# Tuning a minibinder against ribosomal protein bS6

The surface this binder covered was a stretch of beta sheet and its neighbouring loops, where aromatic and aliphatic side chains lay among charged ones. It belonged to bS6, a protein of the small ribosomal subunit, here from Thermodesulfobacteriota.

Target sequence: MELRYYDTFYLLHPDLNDEERQAISEKLQNIVVESGGQVVKIDPWPLKKLAYKVQKQSHGYYVTMEYGAPSDALEEITRNLRLDENVMKFLTTKLSDAFDPALIAESREASSPEETAGEAAAPAESGEGE

Starting binder, 92 residues: REEIFEIFIEIFEELYDEEEDEEVREMLKEVKDLIKELLRLAERGDIPDREAVIEELKELIRELLRKVRDKEAKIALIDFLMFLMDAEDDHD

Structure prediction before any mutation:
């Protein structure tokens, strides 16, 4: 199966606690891994004031996930994000048609080890959109 | 919606001032210029031209997201892209 390089961004409801947010992120990571893909990093942000209201909320939790996966996994990830009422917005961008683990290894050497905080993601078609 | 576009213009001006990569700086400036064009087109009510500029903005933002590593800049770009997708009226 050919893996493609994606970046998925999602905005979580401000009322979620740490465990609830982690559960959503783990569900998505499991989809990637079970498809034969690999998660490069996942970067949860602390509660942030939004530039504009989303679903009448003025705050939310941004999360970004960079990963390599087959297109079937992307469809399942998209479905899970669309169906979860606590996901206010999401977007996935294809970073490359080919996923190269060596490229990821180089990126991780430049980053902080356990915390991937400080990195954010790119868009794709969202479930609220089109 | 116009007030939200103005908020993003200010955000992108701050990002432009702090960015050192000349290519990224030019792209941020182009984003700002396109937002201003959208505001002018909105005053005229020119729907087809607005939609064309929105599509150009979305493509430019996607390209920026591939180049930008700064966390704050990425979040701002993603926020704006998601806002643009909502501005098309998800058609629901």
């Amino acid at each position: 199966m050919e893996l493609r390089y994606y970046d998925t961004f999602y905005l979580l409801h401000p009322d979620l606690n740490d465990e609830e947010r982690q559960a959503i992120s783990e569900k998505l990571q499991n989809i990637v891994v079970e498809s034969g893909g690999q998660v490069v990093k996942i970067d949860p942000w602390p509660l942030k004031k939004l530039a504009y209201k989303v679903q009448k909320q003025s705050h939310g939790y941004y999360v970004t996930m960079e990963y390599g996966a087959p297109s079937d996994a992307l469809e399942e990830i998209t479905r899970n994000l669309r169906l979860d009422e606590n996901v206010m917005k999401f977007l996935t961008t294809k970073l490359s048609d080919a996923f190269d683990p060596a490229l990821i290894a180089e990126s991780r050497e430049a980053s902080s080890p356990e915390e991937t905080a400080g990195e954010a993601a790119a868009p794709a078609e969202s479930g609220e959109g089109e | 919606r116009e007030e939200i576009f103005e908020i993003f213009i200010e955000i992108f001006e701050e990002l432009y001032d702090e960015e050192e990569d000349e290519e990224v700086r030019e792209m941020l400036k182009e984003v700002k210029d396109l937002i201003k064009e959208l505001l002018r087109l909105a005053e005229r009510g020119d729907i087809p031209d607005r939609e064309a500029v929105i599509e150009e903005l979305k493509e430019l933002i996607r390209e920026l997201l591939r180049k930008v590593r700064d966390k704050e800049a990425k979040i701002a770009l993603i926020d704006f892209l998601m806002f643009l997708m909502d501005a098309e009226d998800d058609h629901d």

Every structure and outcome here was computed, so each is an informed guess and none is a measurement.

The starting design met the target mostly through helix 4, while I4 and F8 of helix 1 rested on the target loop carrying A51 and Y52. At each step, a script mutated the incumbent, the best design so far, and the variant was compared with it.

Step 1. D79E was worth a look, because it improved predicted binding. In helix 4, the aspartate had hydrogen bonded to target Y62. Glutamate, longer by a methylene, still leaned on Y62 but formed a salt bridge with target K48 and a hydrogen bond to the backbone of target A51. The extra reach probably let its carboxylate engage the loop, although the binder also shifted and gained contacts elsewhere. This became the incumbent.

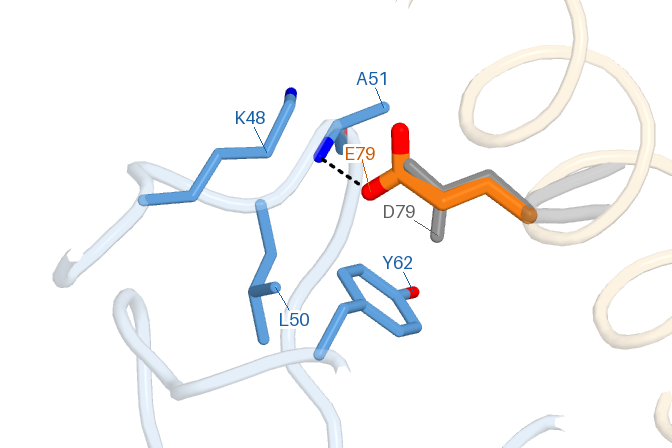
D79E, with the old side chain in gray, the new one in orange, and target K48, L50, A51 and Y62 in blue. These views use one predicted model apiece and draw its polar contacts as dashes; the text follows the consensus of the predictions, so the two can differ.

Step 2. I78V and M82F, both in helix 4, brought a predicted gain in complex formation. The binder moved again, and V78 kept target F9 while adding L91. Like the methionine, F82 lay against target K89, F90 and L91, but it also reached Y52 and Y62, and its backbone hydrogen bonded to Y52. A broad ring plausibly suited these tyrosines, though this step alone could not divide the credit. Both mutations were carried forward.

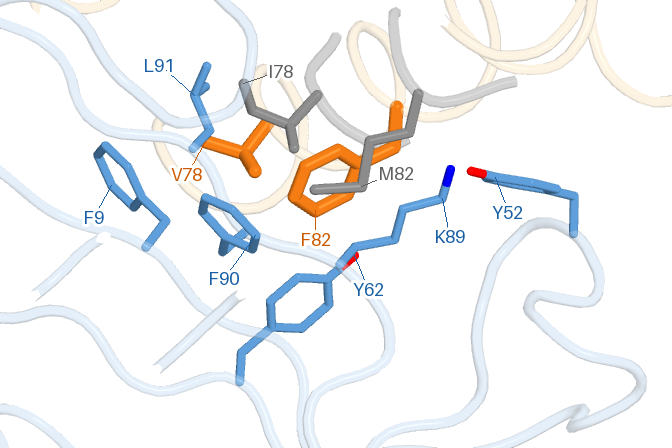
M82F and I78V beside target F9, Y52, Y62, K89, F90 and L91.

Step 3. When R69A and F82I were applied, binding was predicted to weaken sharply. Binder position 69, in a loop, had no lasting contact before or after. At 82, isoleucine held on to target K89 alone, and the binder changed position. Losing the ring was the likelier cause, and the incumbent stayed.

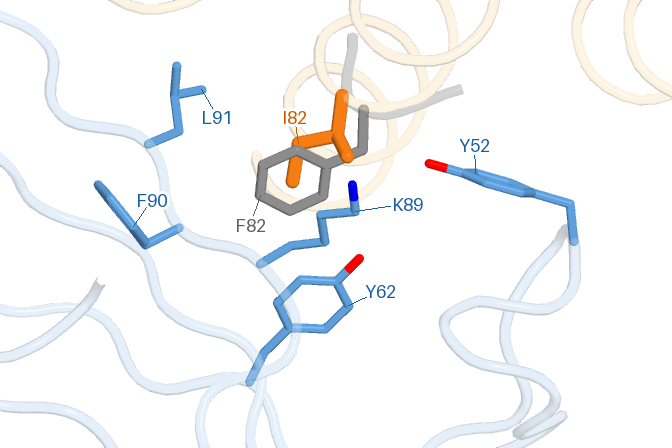
F82I beside target Y52, Y62, K89, F90 and L91.

Step 4. Carrying E14F, the binder was about level with the incumbent in predicted binding. Neither side chain at this helix 1 position engaged the target. A salt bridge between binder K74 and target E66 disappeared at little apparent cost. The mutation was not kept.

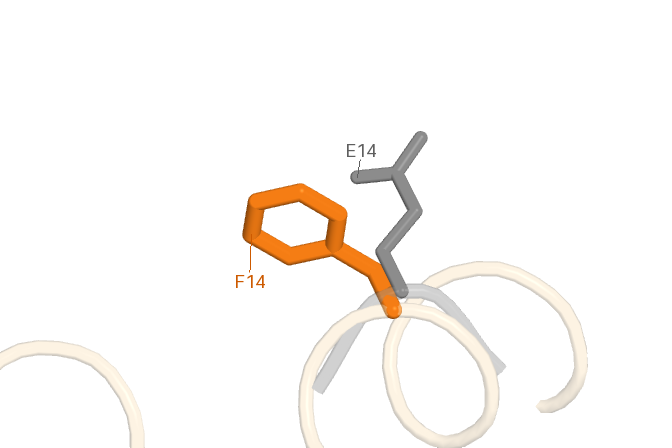
E14F on the binder, with no target residue near enough to draw.

Step 5. The E79D variant was predicted to lose a great deal of affinity. Going back to aspartate gave up the salt bridge to target K48, the hydrogen bond to the A51 backbone and the packing along L50, A51 and Y52, leaving only an interaction with Y62. The charge was the same, which pointed to length as the missing ingredient. Glutamate stayed.

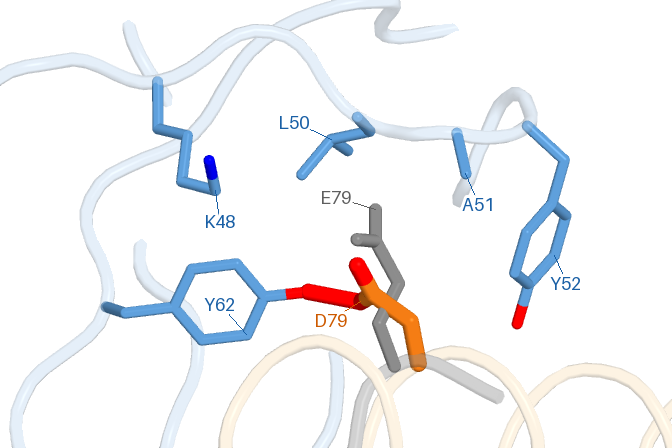
E79D among target K48, L50, A51, Y52 and Y62.

Step 6. Introducing E79V gave a steep decline in modelled binding. Valine sat against target Y52 and Y62, but had no polar group to offer K48 or the A51 backbone. Hydrophobic contact apparently could not replace those interactions, and the variant was dropped.

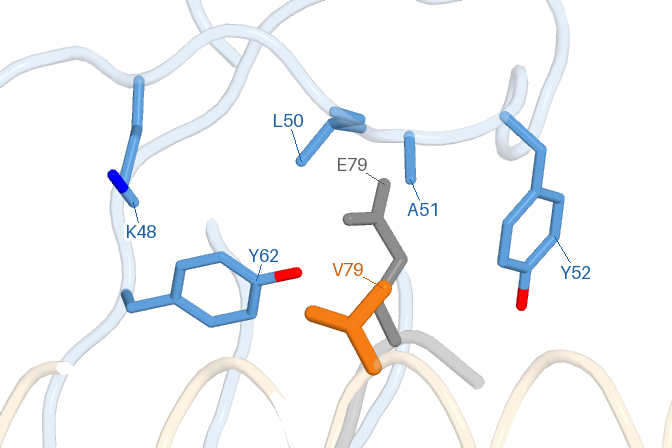
E79V among target K48, L50, A51, Y52 and Y62.

Step 7. R66D with F82I was worth a look, because it severely impaired predicted binding. In helix 3, R66 had hydrogen bonded to the backbone of target K94, whereas aspartate found no regular partner. I82 touched target K89 and L91 but lost F90 and the tyrosines, and the binder shifted. Either mutation could have contributed, and neither was kept.

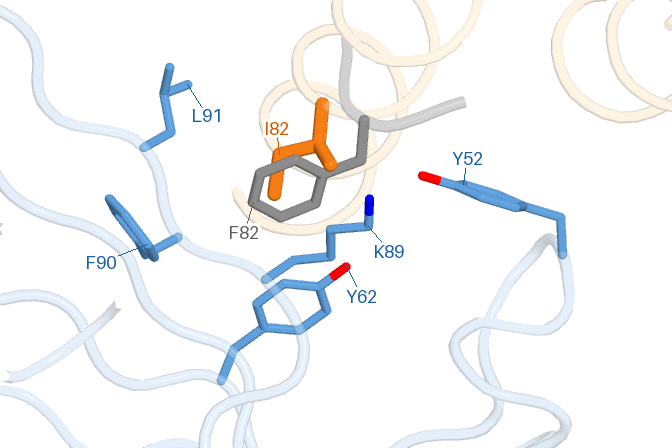
F82I with target Y52, Y62, K89, F90 and L91 around it.

Step 8. For F82L, the computed consequence was a loss in complex formation. Leucine retained only target K89, and target Y52 lost its hydrogen bonds to the binder's D86 and to the backbone at 82. Made alone, this mutation suggested that being hydrophobic was not enough here, and that the ring's size and shape mattered. The incumbent held.

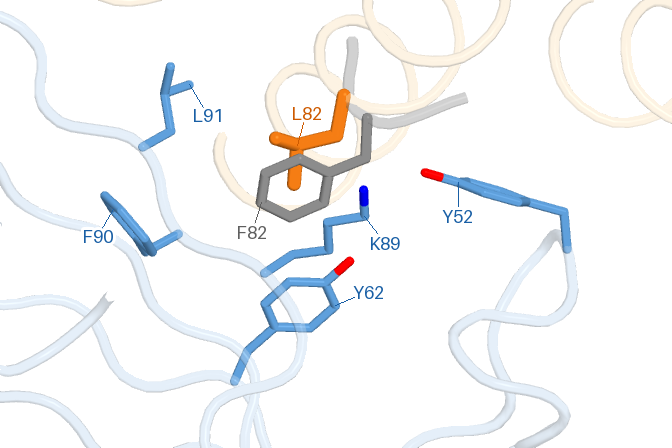
F82L beside target Y52, Y62, K89, F90 and L91.

Step 9. With E37R applied, binding was expected to persist roughly unchanged. This helix 2 position made no sustained contact with the target as either residue, which probably explained why reversing its charge mattered so little. The incumbent kept E37.

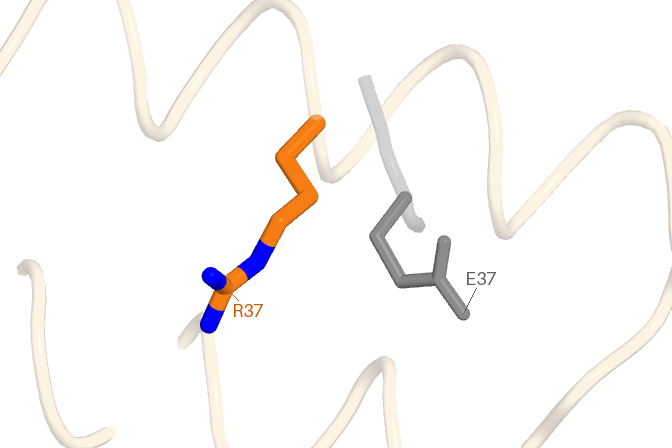
E37R on the binder, with no target residue within drawing range.

Step 10. Carrying F8M and E79D, the binder fell far below the incumbent in predicted binding. In helix 1, methionine only grazed target A51, where phenylalanine had rested. D79 hydrogen bonded to target Y62 and the A51 backbone, yet lacked the K48 salt bridge and the loop packing. The A51 bond thus seemed insufficient by itself, though F8M may have shared the blame. Both were discarded.

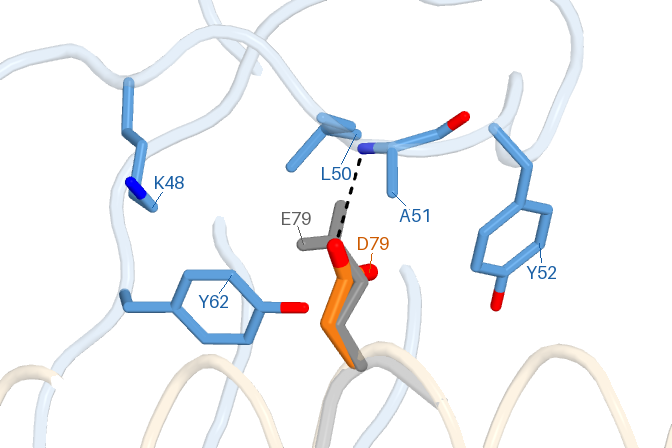
E79D next to target K48, L50, A51, Y52 and Y62.

Step 11. The D86Q variant was predicted to lose affinity. Late in helix 4, aspartate had made a salt bridge with target K89 and a hydrogen bond to Y52. Neutral glutamine merely brushed those residues and K53, and the bond from binder F82's backbone to Y52 also went. A short, charged side chain seemed the better fit, and D86 remained.

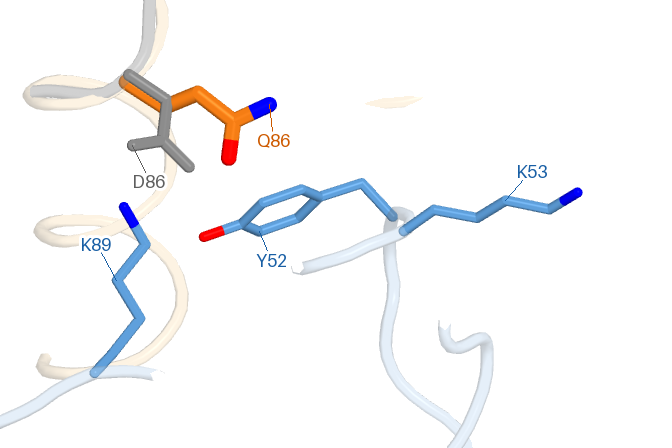
D86Q near target Y52, K53 and K89.

Step 12. Introducing F82M produced a decline in computed binding. Methionine preserved the packing against target K89, F90 and L91 but missed Y52 and Y62, and binder E79 lost its salt bridge to target K48. Because V78 was still present, this reversal isolated the benefit of phenylalanine, which was retained.

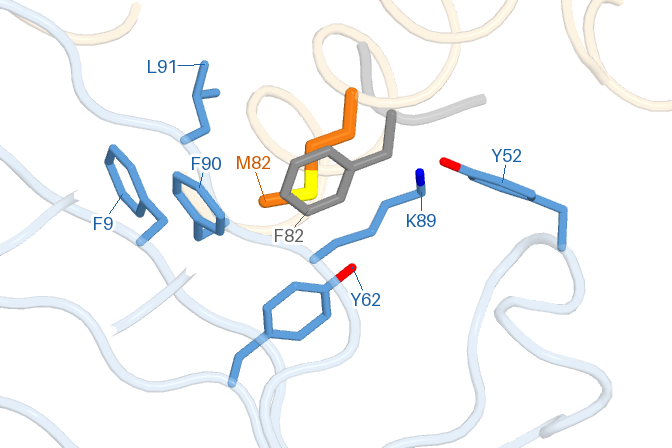
F82M beside target F9, Y52, Y62, K89, F90 and L91.

Step 13. K71R with E72V was worth a look, because it improved predicted binding. Both sat early in helix 4. Arginine kept lysine's salt bridge to target D43 and its contact with W45, while valine only skimmed W45, against which glutamate had packed. These contacts did not explain the gain, and neither mutation could be credited alone. The pair joined the incumbent.

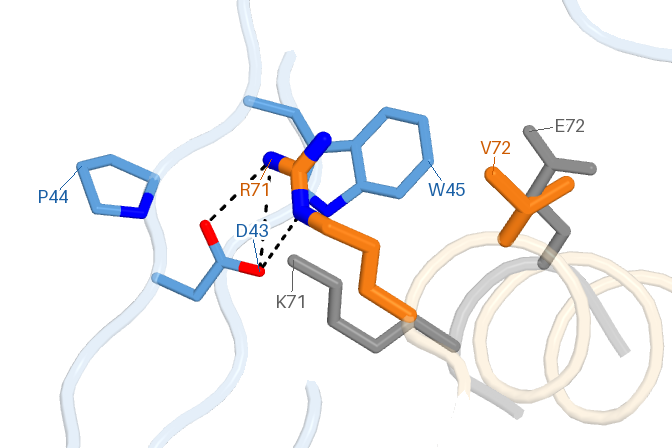
K71R and E72V near target D43, P44 and W45.

Step 14. F82G and F83L together meant a large predicted loss in complex formation. Glycine left only faint contact with target Y52, K89 and L91, and it also tends to destabilize helices. Next door, L83 preserved phenylalanine's packing and backbone hydrogen bond with target Y52, so suspicion fell mainly on position 82. The incumbent stood.

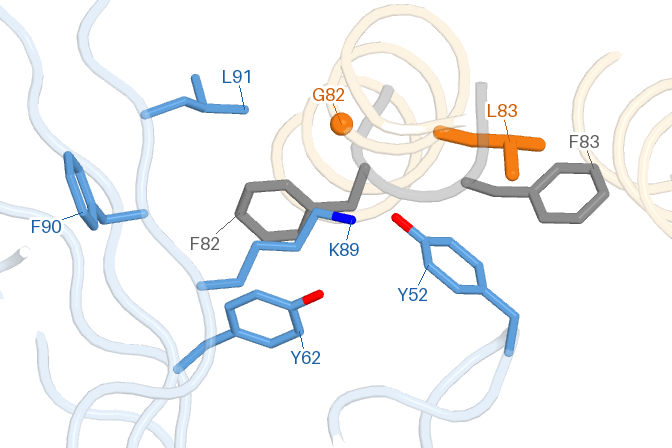
F82G and F83L beside target Y52, Y62, K89, F90 and L91.

Step 15. When L65F and V72L were applied, binding was expected to weaken greatly. In helix 3, L65 had rested on target T93, a contact the bulkier phenylalanine failed to keep. L72 settled against target W45, while binder K74 lost its salt bridge to target E66. That bridge had gone cheaply in step 4, so a poor fit at 65 was a plausible cause, though an unproven one. Neither mutation survived.

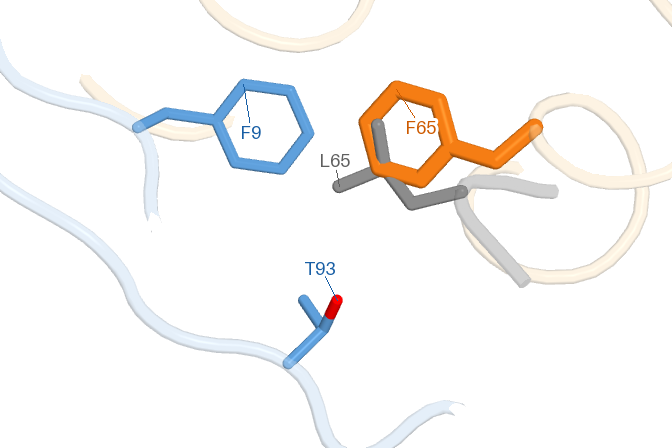
L65F near target F9 and T93.

Step 16. Carrying V78Y and F82I, the binder was impaired in modelled binding relative to the incumbent. Tyrosine kept valine's contact with target F9, reached L91 and hydrogen bonded to D7 and T93. I82 lay against target F9, K89 and L91 but lost Y52, Y62 and F90, and binder E79 parted from target K48. The new bonds apparently did not cover these losses, and the pair was set aside.

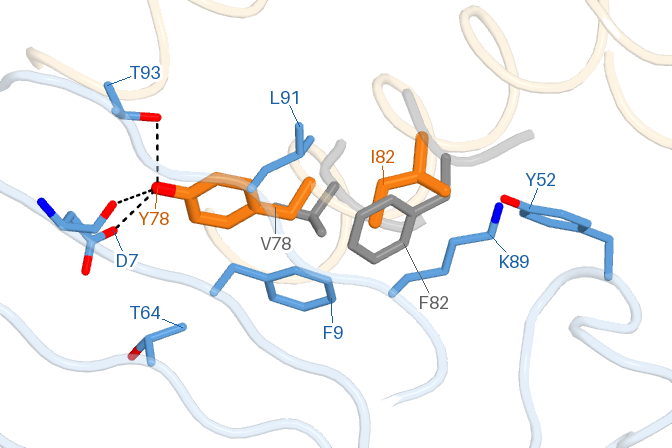
F82I and V78Y among target D7, F9, Y52, K89, L91 and T93.

Step 17. The variant with R66E and R71Q was predicted to lose affinity. Binder R66 had by now been leaning on target L95, and glutamate made only glancing contact with K94 and L95. Q71 kept target W45 but could not form the salt bridge to D43. The lost charge pair, the lost packing or both may have been responsible. The arginines stayed.

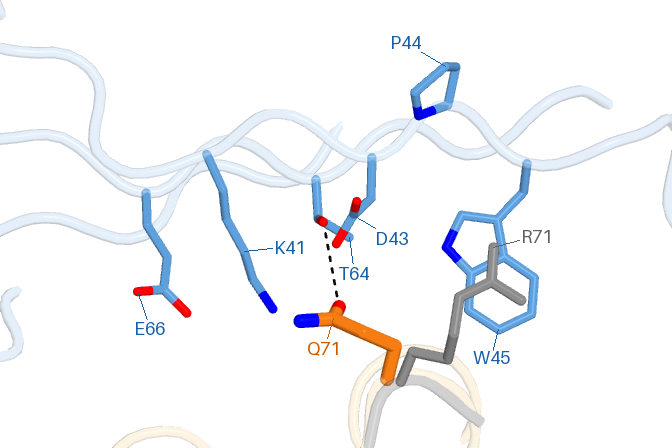
R71Q near target K41, D43, P44, W45, T64 and E66.

Step 18. Introducing R66A and F82V led to a large decline in predicted binding. Alanine scarcely reached target L95, and valine contacted only target K89. Target Y52 also lost its packing with binder E79 and its hydrogen bond to binder D86. This fitted the idea that the ring supported its neighbours, although R66A may have added to the damage. Both were rejected.

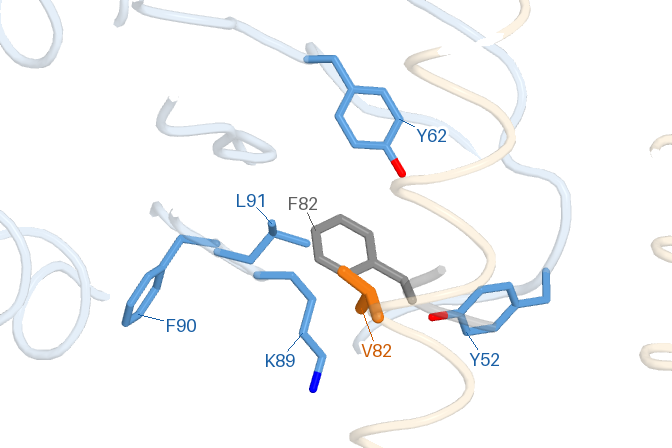
F82V beside target Y52, Y62, K89, F90 and L91.

Step 19. For F82L with F83L, the computed consequence was a loss in complex formation. L83 again maintained the contacts with target Y52, while L82 kept only K89, and binder E79 and D86 lost interactions with Y52. The result resembled F82L alone, suggesting that position 82 accounted for much of it. The incumbent was unchanged.

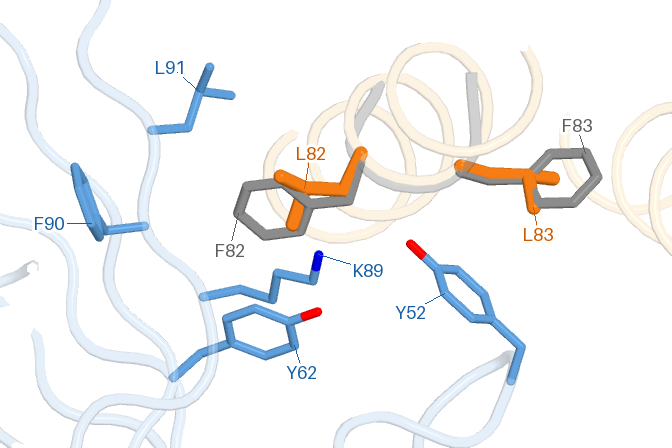
F82L and F83L, with the old binder overlaid on the new pose, beside target Y52, Y62, K89, F90 and L91.

The best design overall was the one from step 13, carrying K71R, E72V, I78V, D79E and M82F. Its predicted binding was far better than that of the starting design, and its interface was modelled with confidence.

Final binder: REEIFEIFIEIFEELYDEEEDEEVREMLKEVKDLIKELLRLAERGDIPDREAVIEELKELIRELLRKVRDRVAKIALVEFLFFLMDAEDDHD

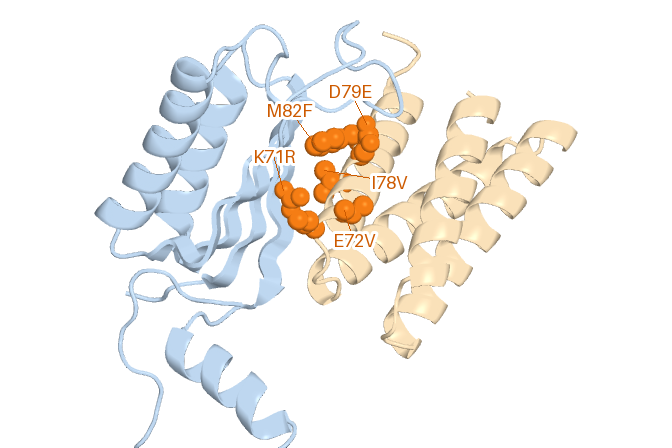
The final complex, with the target in pale blue, the binder in pale orange and the side chains that differ from the start as orange spheres.

Against this target, the predictions favored a helix laid across the sheet and secured to the loop running from K48 to Y52. The clearest preferences were at binder positions 79 and 82. At 79, glutamate had the length and charge to reach target K48 while engaging the A51 backbone. At 82, phenylalanine spanned from target Y52 and Y62 to K89, F90 and L91. Aspartate was preferred to glutamine at binder position 86, where it linked target Y52 and K89.

The supporting positions were less certain, since their mutations came in pairs. The favored binder had arginine at 71 facing target D43 and W45, valine at 72, valine at 78 over target F9, and L65 and R66 against target T93 and L95. Binder F83 met target Y52, though leucine made the same contacts. Binder I4, K74 and I75 also lined the interface but were never varied.

The predictions argued against shortening the acid at 79, removing the charge at 79 or 86, and replacing the ring at 82 with a smaller or more flexible side chain, even when a second mutation added contacts nearby. Mutations away from the interface, at binder positions 14 and 37, made little predicted difference.